The target was a carrier domain-containing protein from an unclassified Runella.

Target sequence: MVFDLVDLRQFMHRRYGIDPAKIHLGSELVADLGLDELDRIELFMYLEQRYEAIFPDESLIRYESILELIIYVVLKKMEEAIPKSPFFMAV

Starting nanobody, numbered sequentially along the chain: QVQLVESGGGLVQAGGSLRLSCAASGFSSNKYAARWYRQAPGKEREWVAAISPSGASTYYADSVKGRFTISRDNAKNTVYLQMNSLKPEDTAVYYCNVIDFDNEEDNGVYWGQGTQVTVSA

Structure prediction before any mutation:
Amino acid sequence: MVFDLVDLRQFMHRRYGIDPAKIHLGSELVADLGLDELDRIELFMYLEQRYEAIFPDESLIRYESILELIIYVVLKKMEEAIPKSPFFMAV
Amino acid sequence: QVQLVESGGGLVQAGGSLRLSCAASGFSSNKYAARWYRQAPGKEREWVAAISPSGASTYYADSVKGRFTISRDNAKNTVYLQMNSLKPEDTAVYYCNVIDFDNEEDNGVYWGQGTQVTVSA
């Protein structure tokens, strides 16, 4: 499984007390879920550990929703799973 | 059993430097995030810095950016806080804090006992 939204909901409920039913693709981290800066840092470190996806410092201002986090993780996992083209490496 | 032991605190003149260490034991892996907090007398504990399990991502409170550097040596299970250009307002007890996201006991959060840092004018 590339991304486990059930696992994310459980983590956020356990760590932040957020009702899992309020955590869906359109939920905004700050405006809907009430996460402050430290909460979002903790969330990024959780995702880094769980999925091996490194979040750069600018992630604090770039990702506003659950969907954006999922897309970032999925794209990073897909980039690592796709072999580099032998055509370009052989040139 | 998990234990965190801070060291490296002390008395230093303003403008000086200190390096704090946090030795972590009782973990079966290095897959934990680490943070430094501090608490000045009569104030609430405040976050200072955080570092991801791999060490690739670091974060800082605005009051310490550019002066403090968090790092880790996963081979030694040790987290560091390099504190430069110290100011009297940095005077506090500094606490190491670790989060094991896979451990649900106590929400996977562990605290050290703290180490005193005193910055004189």

All structures and binding effects described here came from computation rather than measurement.

## Mutant 1: K31N and F101W

With K31N and F101W included, the binder was predicted to outbind the starting design, and this mutant became the incumbent. In CDR1, Asn31 packed against target Gln49, which lysine had only grazed. In CDR3, Trp101 retained the phenylalanine's contacts with target Phe11, Glu42, Met45, Tyr46 and Gln49 and added a hydrogen bond to Glu42, a bond that an indole NH can supply and a phenyl ring cannot. Either substitution could have contributed.

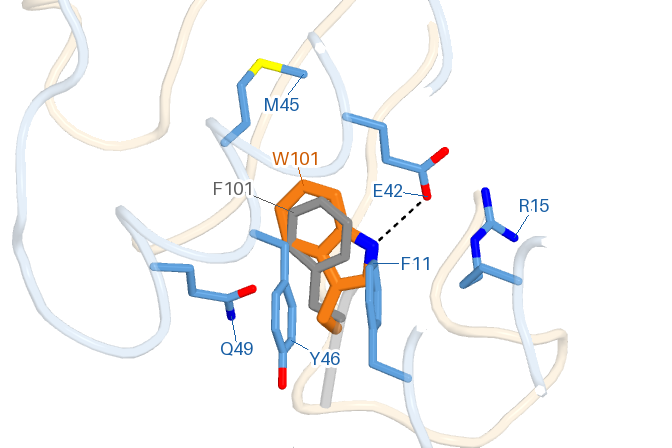
F101W beside target Phe11, Glu42, Met45 and Tyr46, with the old side chain gray, the new one orange and target residues blue. The close-ups each come from a single predicted structure, whose polar contacts are dashed; the text counts only contacts that most of the models share.

## Mutant 2: Y59M and W101K

In the Y59M/W101K variant, predicted recognition of the target was far poorer than in the incumbent, and no reliable pose emerged. Tyr59 in CDR2 had rested on target Ile41 and Met45 and hydrogen-bonded to the Phe55 backbone. Flexible chains presumably replaced the two broad rings poorly, although their effects could not be separated.

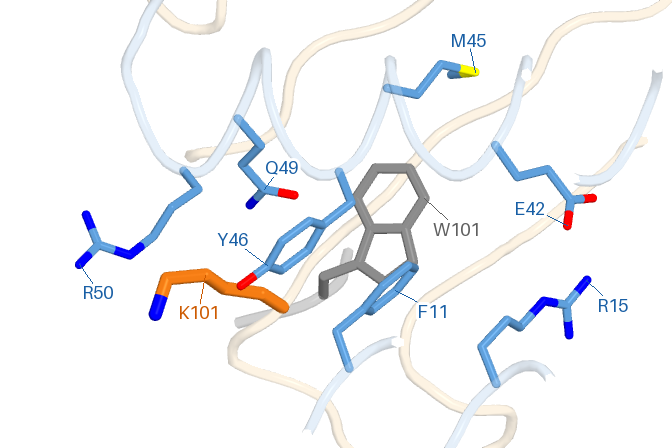
W101K with target Phe11, Glu42, Met45 and Tyr46.

## Mutant 3: W101F

W101F appeared to impair modelled binding. Phenylalanine touched the same target residues but lost the hydrogen bond to Glu42. A new backbone hydrogen bond to target Gln49 and a salt bridge from binder Arg35 to Glu42 evidently did not compensate. Because Asn31 remained, this reversal isolated an advantage for tryptophan.

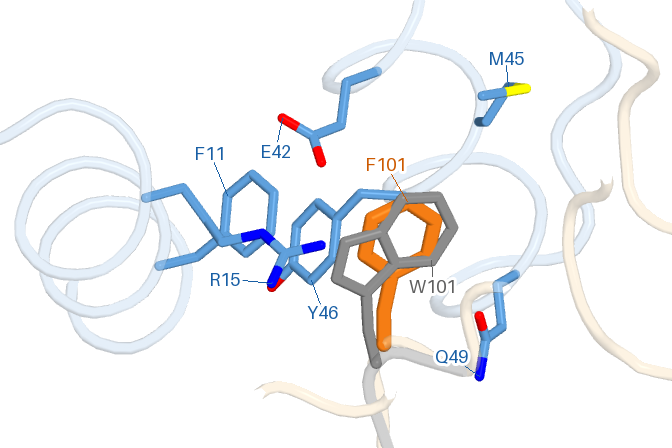
W101F with target Phe11, Glu42, Tyr46 and Gln49.

## Mutant 4: W101N

The predicted interaction between the target and the W101N variant suffered severely, leaving no dependable pose. Asparagine can donate hydrogen bonds but is too small to span target Phe11, Met45 and Tyr46, suggesting that the site needed aromatic bulk foremost.

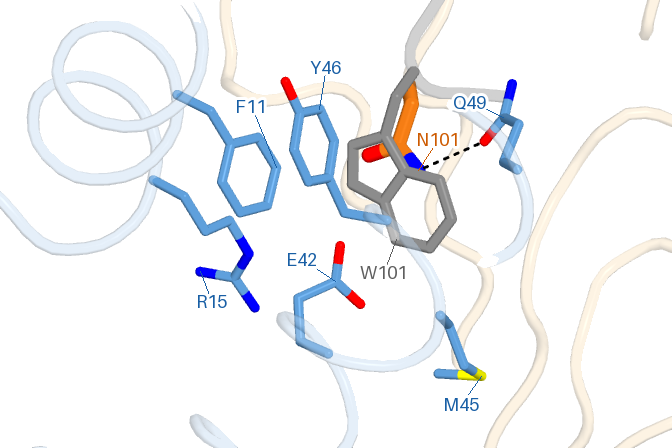
W101N with target Phe11, Glu42, Met45 and Tyr46.

## Mutant 5: D100F

D100F rendered the binder far less potent at binding the target in the predictions, and its placement became uncertain. Asp100 had no persistent target contact, so the contacts offered no explanation. It may have supported the CDR3 conformation that presented Trp101.

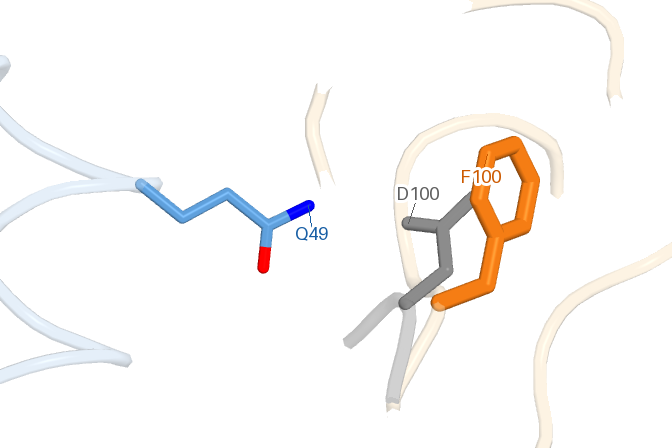
D100F, superimposed on the earlier pose, with target Gln49.

## Mutant 6: P53K and D100K

P53K and D100K in the binder were expected to lower affinity sharply, and no credible complex was obtained. Pro53 in CDR2 had only brushed target Met45 and Gln49. Losing its rigidity or reversing the charge at position 100 might have disturbed the loops.

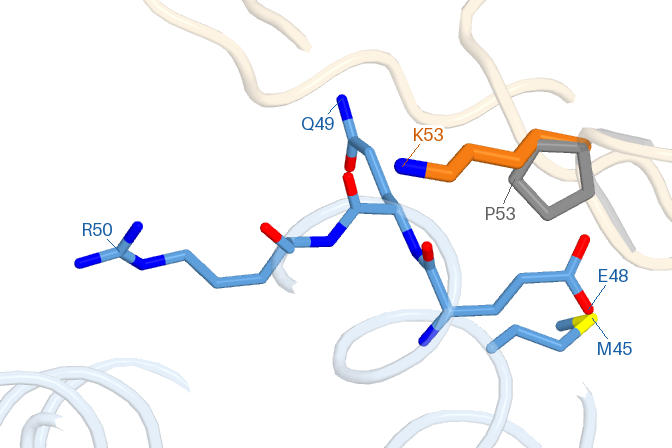
P53K, superimposed on the earlier pose, with target Met45, Glu48 and Gln49.

## Mutant 7: Y59L and D100H

As long as it carried Y59L and D100H, the binder was predicted to fall far short of the incumbent, with no settled pose. Leucine removed the ring lying on target Ile41 and Met45, while histidine displaced the aspartate beside binder Trp101. Either could have been responsible.

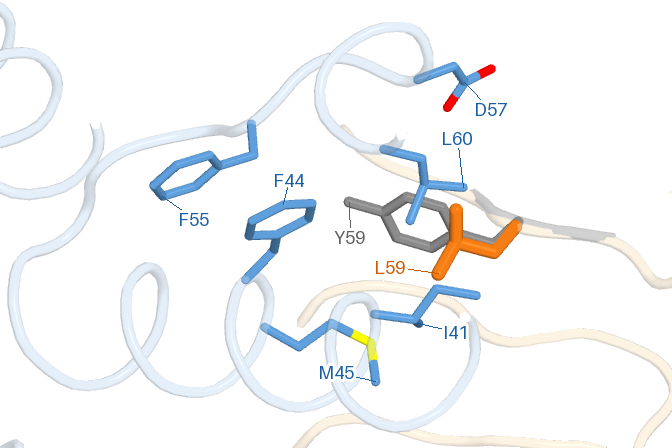
Y59L, superimposed on the earlier pose, with target Ile41, Met45 and Phe55.

## Mutant 8: Y59G and E104Q

In the Y59G/E104Q variant, computed recognition was much poorer than in the incumbent, and the binder could not be placed reliably. Glycine eliminated the side chain at position 59, whereas glutamine neutralized a CDR3 residue that had scarcely reached target Arg14. The lost packing seemed the likelier cause.

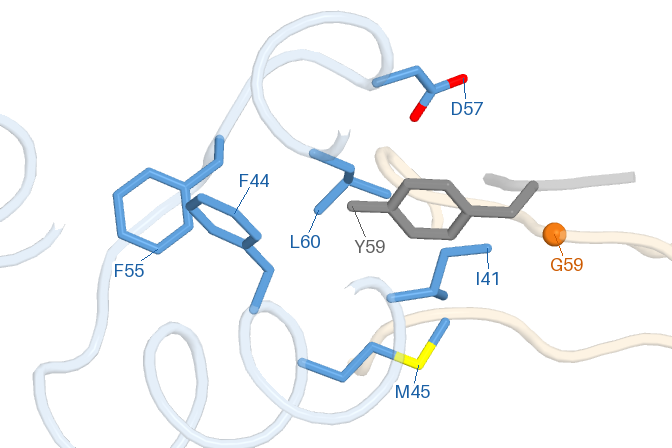
Y59G with target Ile41, Phe44, Met45 and Phe55.

## Mutant 9: A50L and S52G

A50L with S52G appeared to impair predicted binding greatly, yielding no trustworthy pose. Both original CDR2 residues had packed against target Met45, and Ser52 had also hydrogen-bonded to Glu48. Leucine may have crowded the methionine, while glycine lacked the bonding hydroxyl.

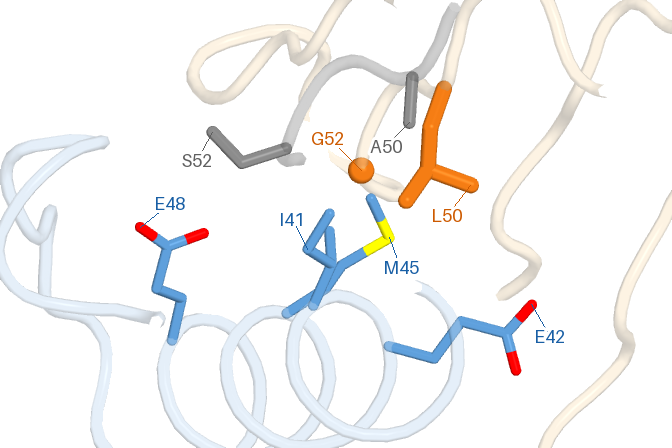
A50L and S52G with target Ile41, Met45 and Glu48.

## Mutant 10: I99L and W101F

The modelled interaction with the I99L/W101F variant suffered heavily. In CDR3, Leu99 packed on target Glu42 as isoleucine had, but Phe101 kept only Phe11, Met45 and Tyr46, losing Glu42 and Gln49. The penalty exceeded that of W101F alone, suggesting that Leu99 altered how the smaller ring sat.

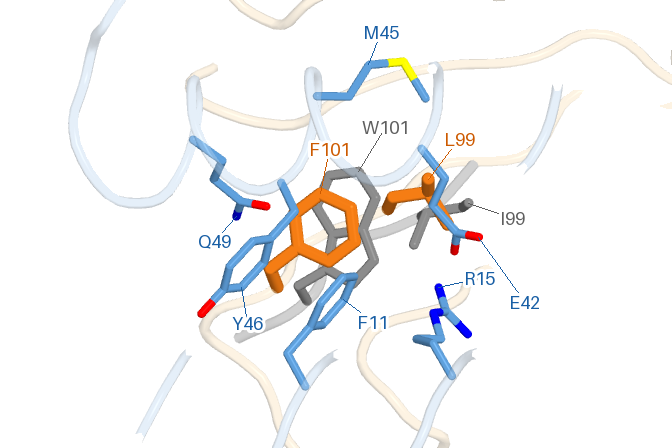
W101F and I99L with target Phe11, Glu42, Met45 and Tyr46.

## Mutant 11: Y59F

Y59F left the binder about as potent in predicted binding as the incumbent, which was retained. Phenylalanine gave up the Met45 contact and the hydrogen bond to the target's Phe55 backbone, and packed on Ile41, Phe44 and Asp57. The ring therefore seemed more important than the hydroxyl.

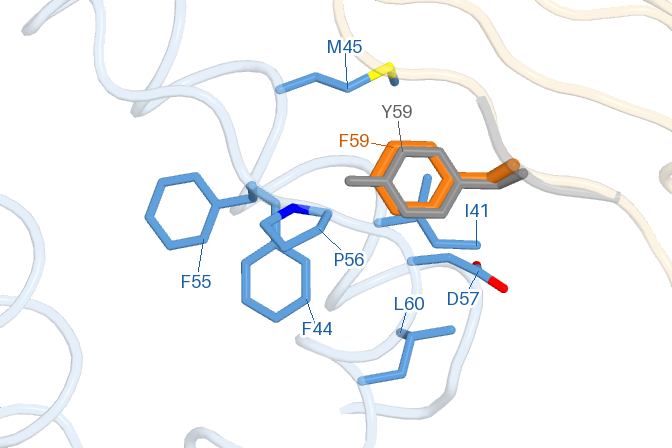
Y59F with target Ile41, Phe44, Met45, Phe55 and Asp57.

## Mutant 12: S52N and W101F

S52N and W101F were expected to reduce affinity drastically, and the pose was unresolved. Since W101F alone had preserved a pose, Asn52 probably added to the damage, perhaps fitting poorly where serine had lain against target Met45 and bonded to Glu48.

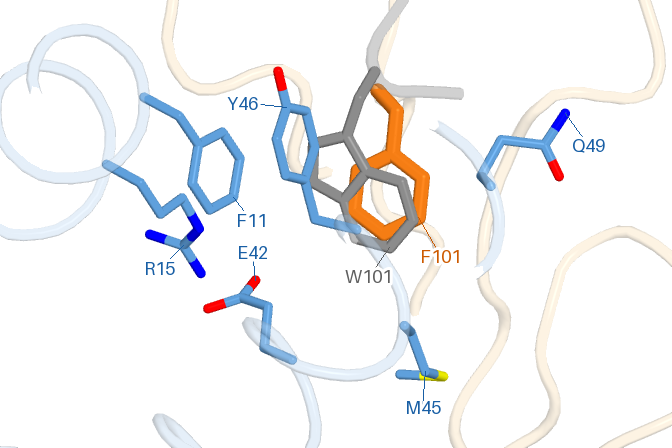
W101F with target Phe11, Glu42, Met45 and Tyr46.

## Mutant 13: A56I

With A56I included, the binder was predicted to outbind the incumbent, and the substitution was carried forward. Like alanine, Ile56 in CDR2 packed against Ile54 in a target loop, but its larger branched side chain plausibly buried more nonpolar surface. Framework Tyr37 also gained contact with target Leu38.

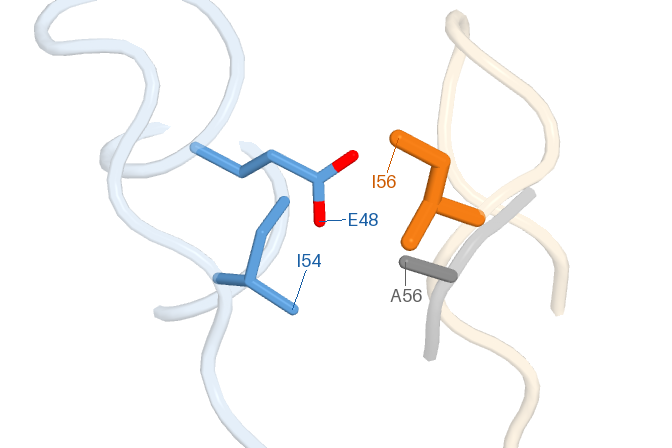
A56I with target Glu48 and Ile54.

## Mutant 14: S57Y

In the S57Y variant, predicted recognition was far poorer than in the incumbent, with no convincing pose. Ser57 in CDR2 had hydrogen-bonded to target Glu48. Tyrosine holds its hydroxyl much farther from the backbone and probably could not reproduce that bond without clashing.

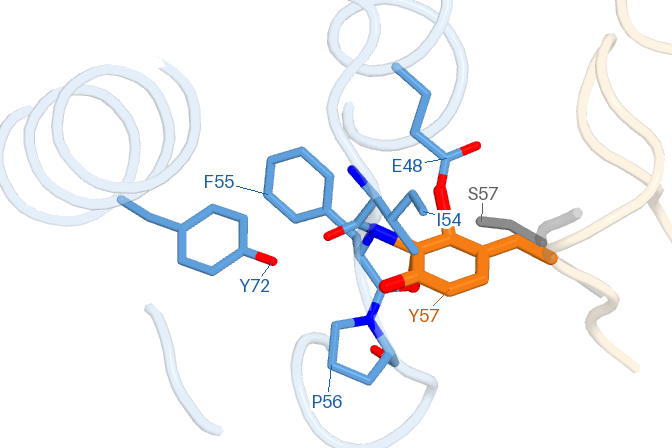
S57Y with target Glu48, Ile54 and Phe55.

## Mutant 15: I99L and V109E

I99L with V109E appeared to improve computed binding, and both entered the incumbent. Leu99 maintained the packing on target Glu42. In CDR3, Glu109 formed a salt bridge with target Arg15, which valine had hardly touched, and binder Asn31 gained hydrogen bonds to target Gln49. The charge pairing was the most plausible source of the gain, although it was not tested alone.

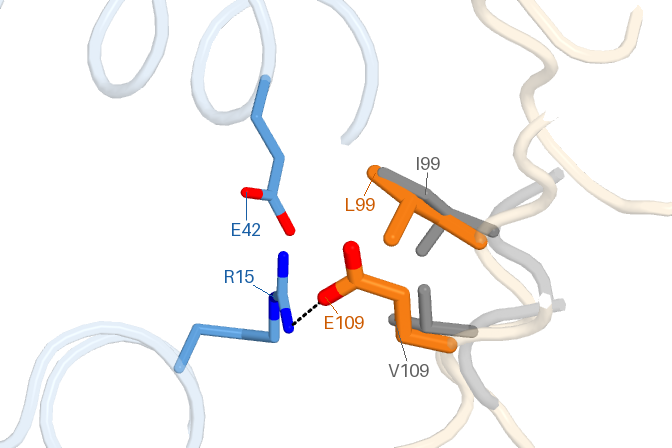
I99L and V109E with target Arg15 and Glu42.

## Mutant 16: Y59L

The predicted interaction between the target and the Y59L variant suffered badly, and no reliable pose remained. Here leucine alone replaced the tyrosine packed on target Ile41 and Met45. Given the tolerance of phenylalanine, this implied a need for a flat aromatic ring beyond simple hydrophobicity.

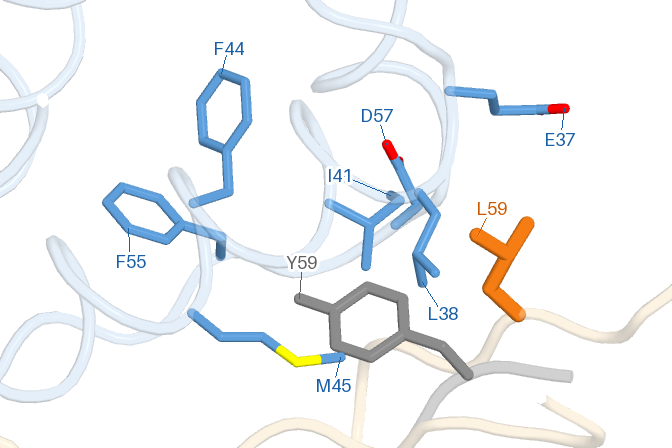
Y59L with target Ile41, Phe44, Met45 and Phe55.

## Mutant 17: A50V and I51F

A50V and I51F rendered the binder far less potent in predicted binding. Val50 reached target Ile41 as well as Met45, while Phe51, like isoleucine, only skimmed Met45. Binder Pro53 gained contact with Met45, but Tyr59 exchanged Met45 for target Leu60, and Trp101 lost its hydrogen bond to Glu42. The added CDR2 bulk seemed to have shifted both aromatic anchors.

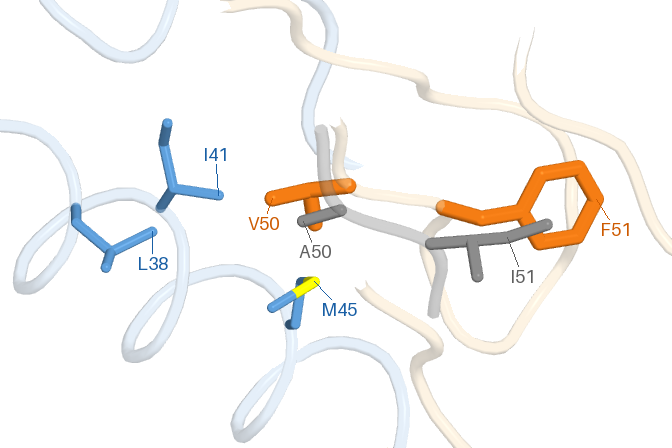
A50V and I51F with target Leu38, Ile41 and Met45.

## The design and the target's preferences

The best design overall was mutant 15, carrying K31N, A56I, I99L, F101W and V109E. It was predicted to bind far better than the starting nanobody, through a confidently modelled interface.

Final sequence: QVQLVESGGGLVQAGGSLRLSCAASGFSSNNYAARWYRQAPGKEREWVAAISPSGISTYYADSVKGRFTISRDNAKNTVYLQMNSLKPEDTAVYYCNVLDWDNEEDNGEYWGQGTQVTVSA

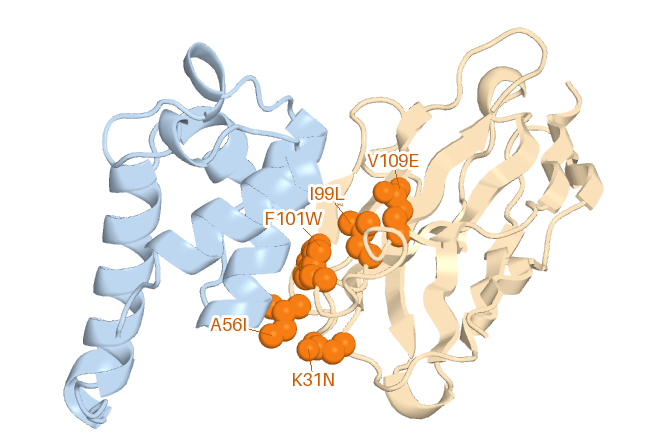
The final complex, with the target pale blue, the binder pale orange and side chains differing from the start as orange spheres.

The predictions favored two aromatic anchors on the helical surface around target Met45. Binder position 101 did best with tryptophan, covering Phe11, Met45 and Tyr46 while bonding to Glu42, and position 59 accepted tyrosine or phenylalanine against Ile41. Framework Tyr37 and Trp47 covered target Leu38, and isoleucine at binder position 56 suited target Ile54.

Small residues were favored nearby: Ala33 and Ala50 against target Met45, and Ser52, Ser54 and Ser57 bonding to target Glu48. At the margins, the best design paired Asn31 with target Gln49, Leu99 with Glu42 and Glu109 with Arg15, although none of these substitutions was shown to help on its own. Binder Arg35 remained near target Arg15, a potentially repulsive pairing.

The predictions argued against nonaromatic residues at binder positions 59 and 101, a bulky residue at 57 and, on evidence from paired substitutions, enlargement at 50 to 52. They also favored retaining Asp100, since every mutant replacing it fared far worse despite its lack of a stable target contact.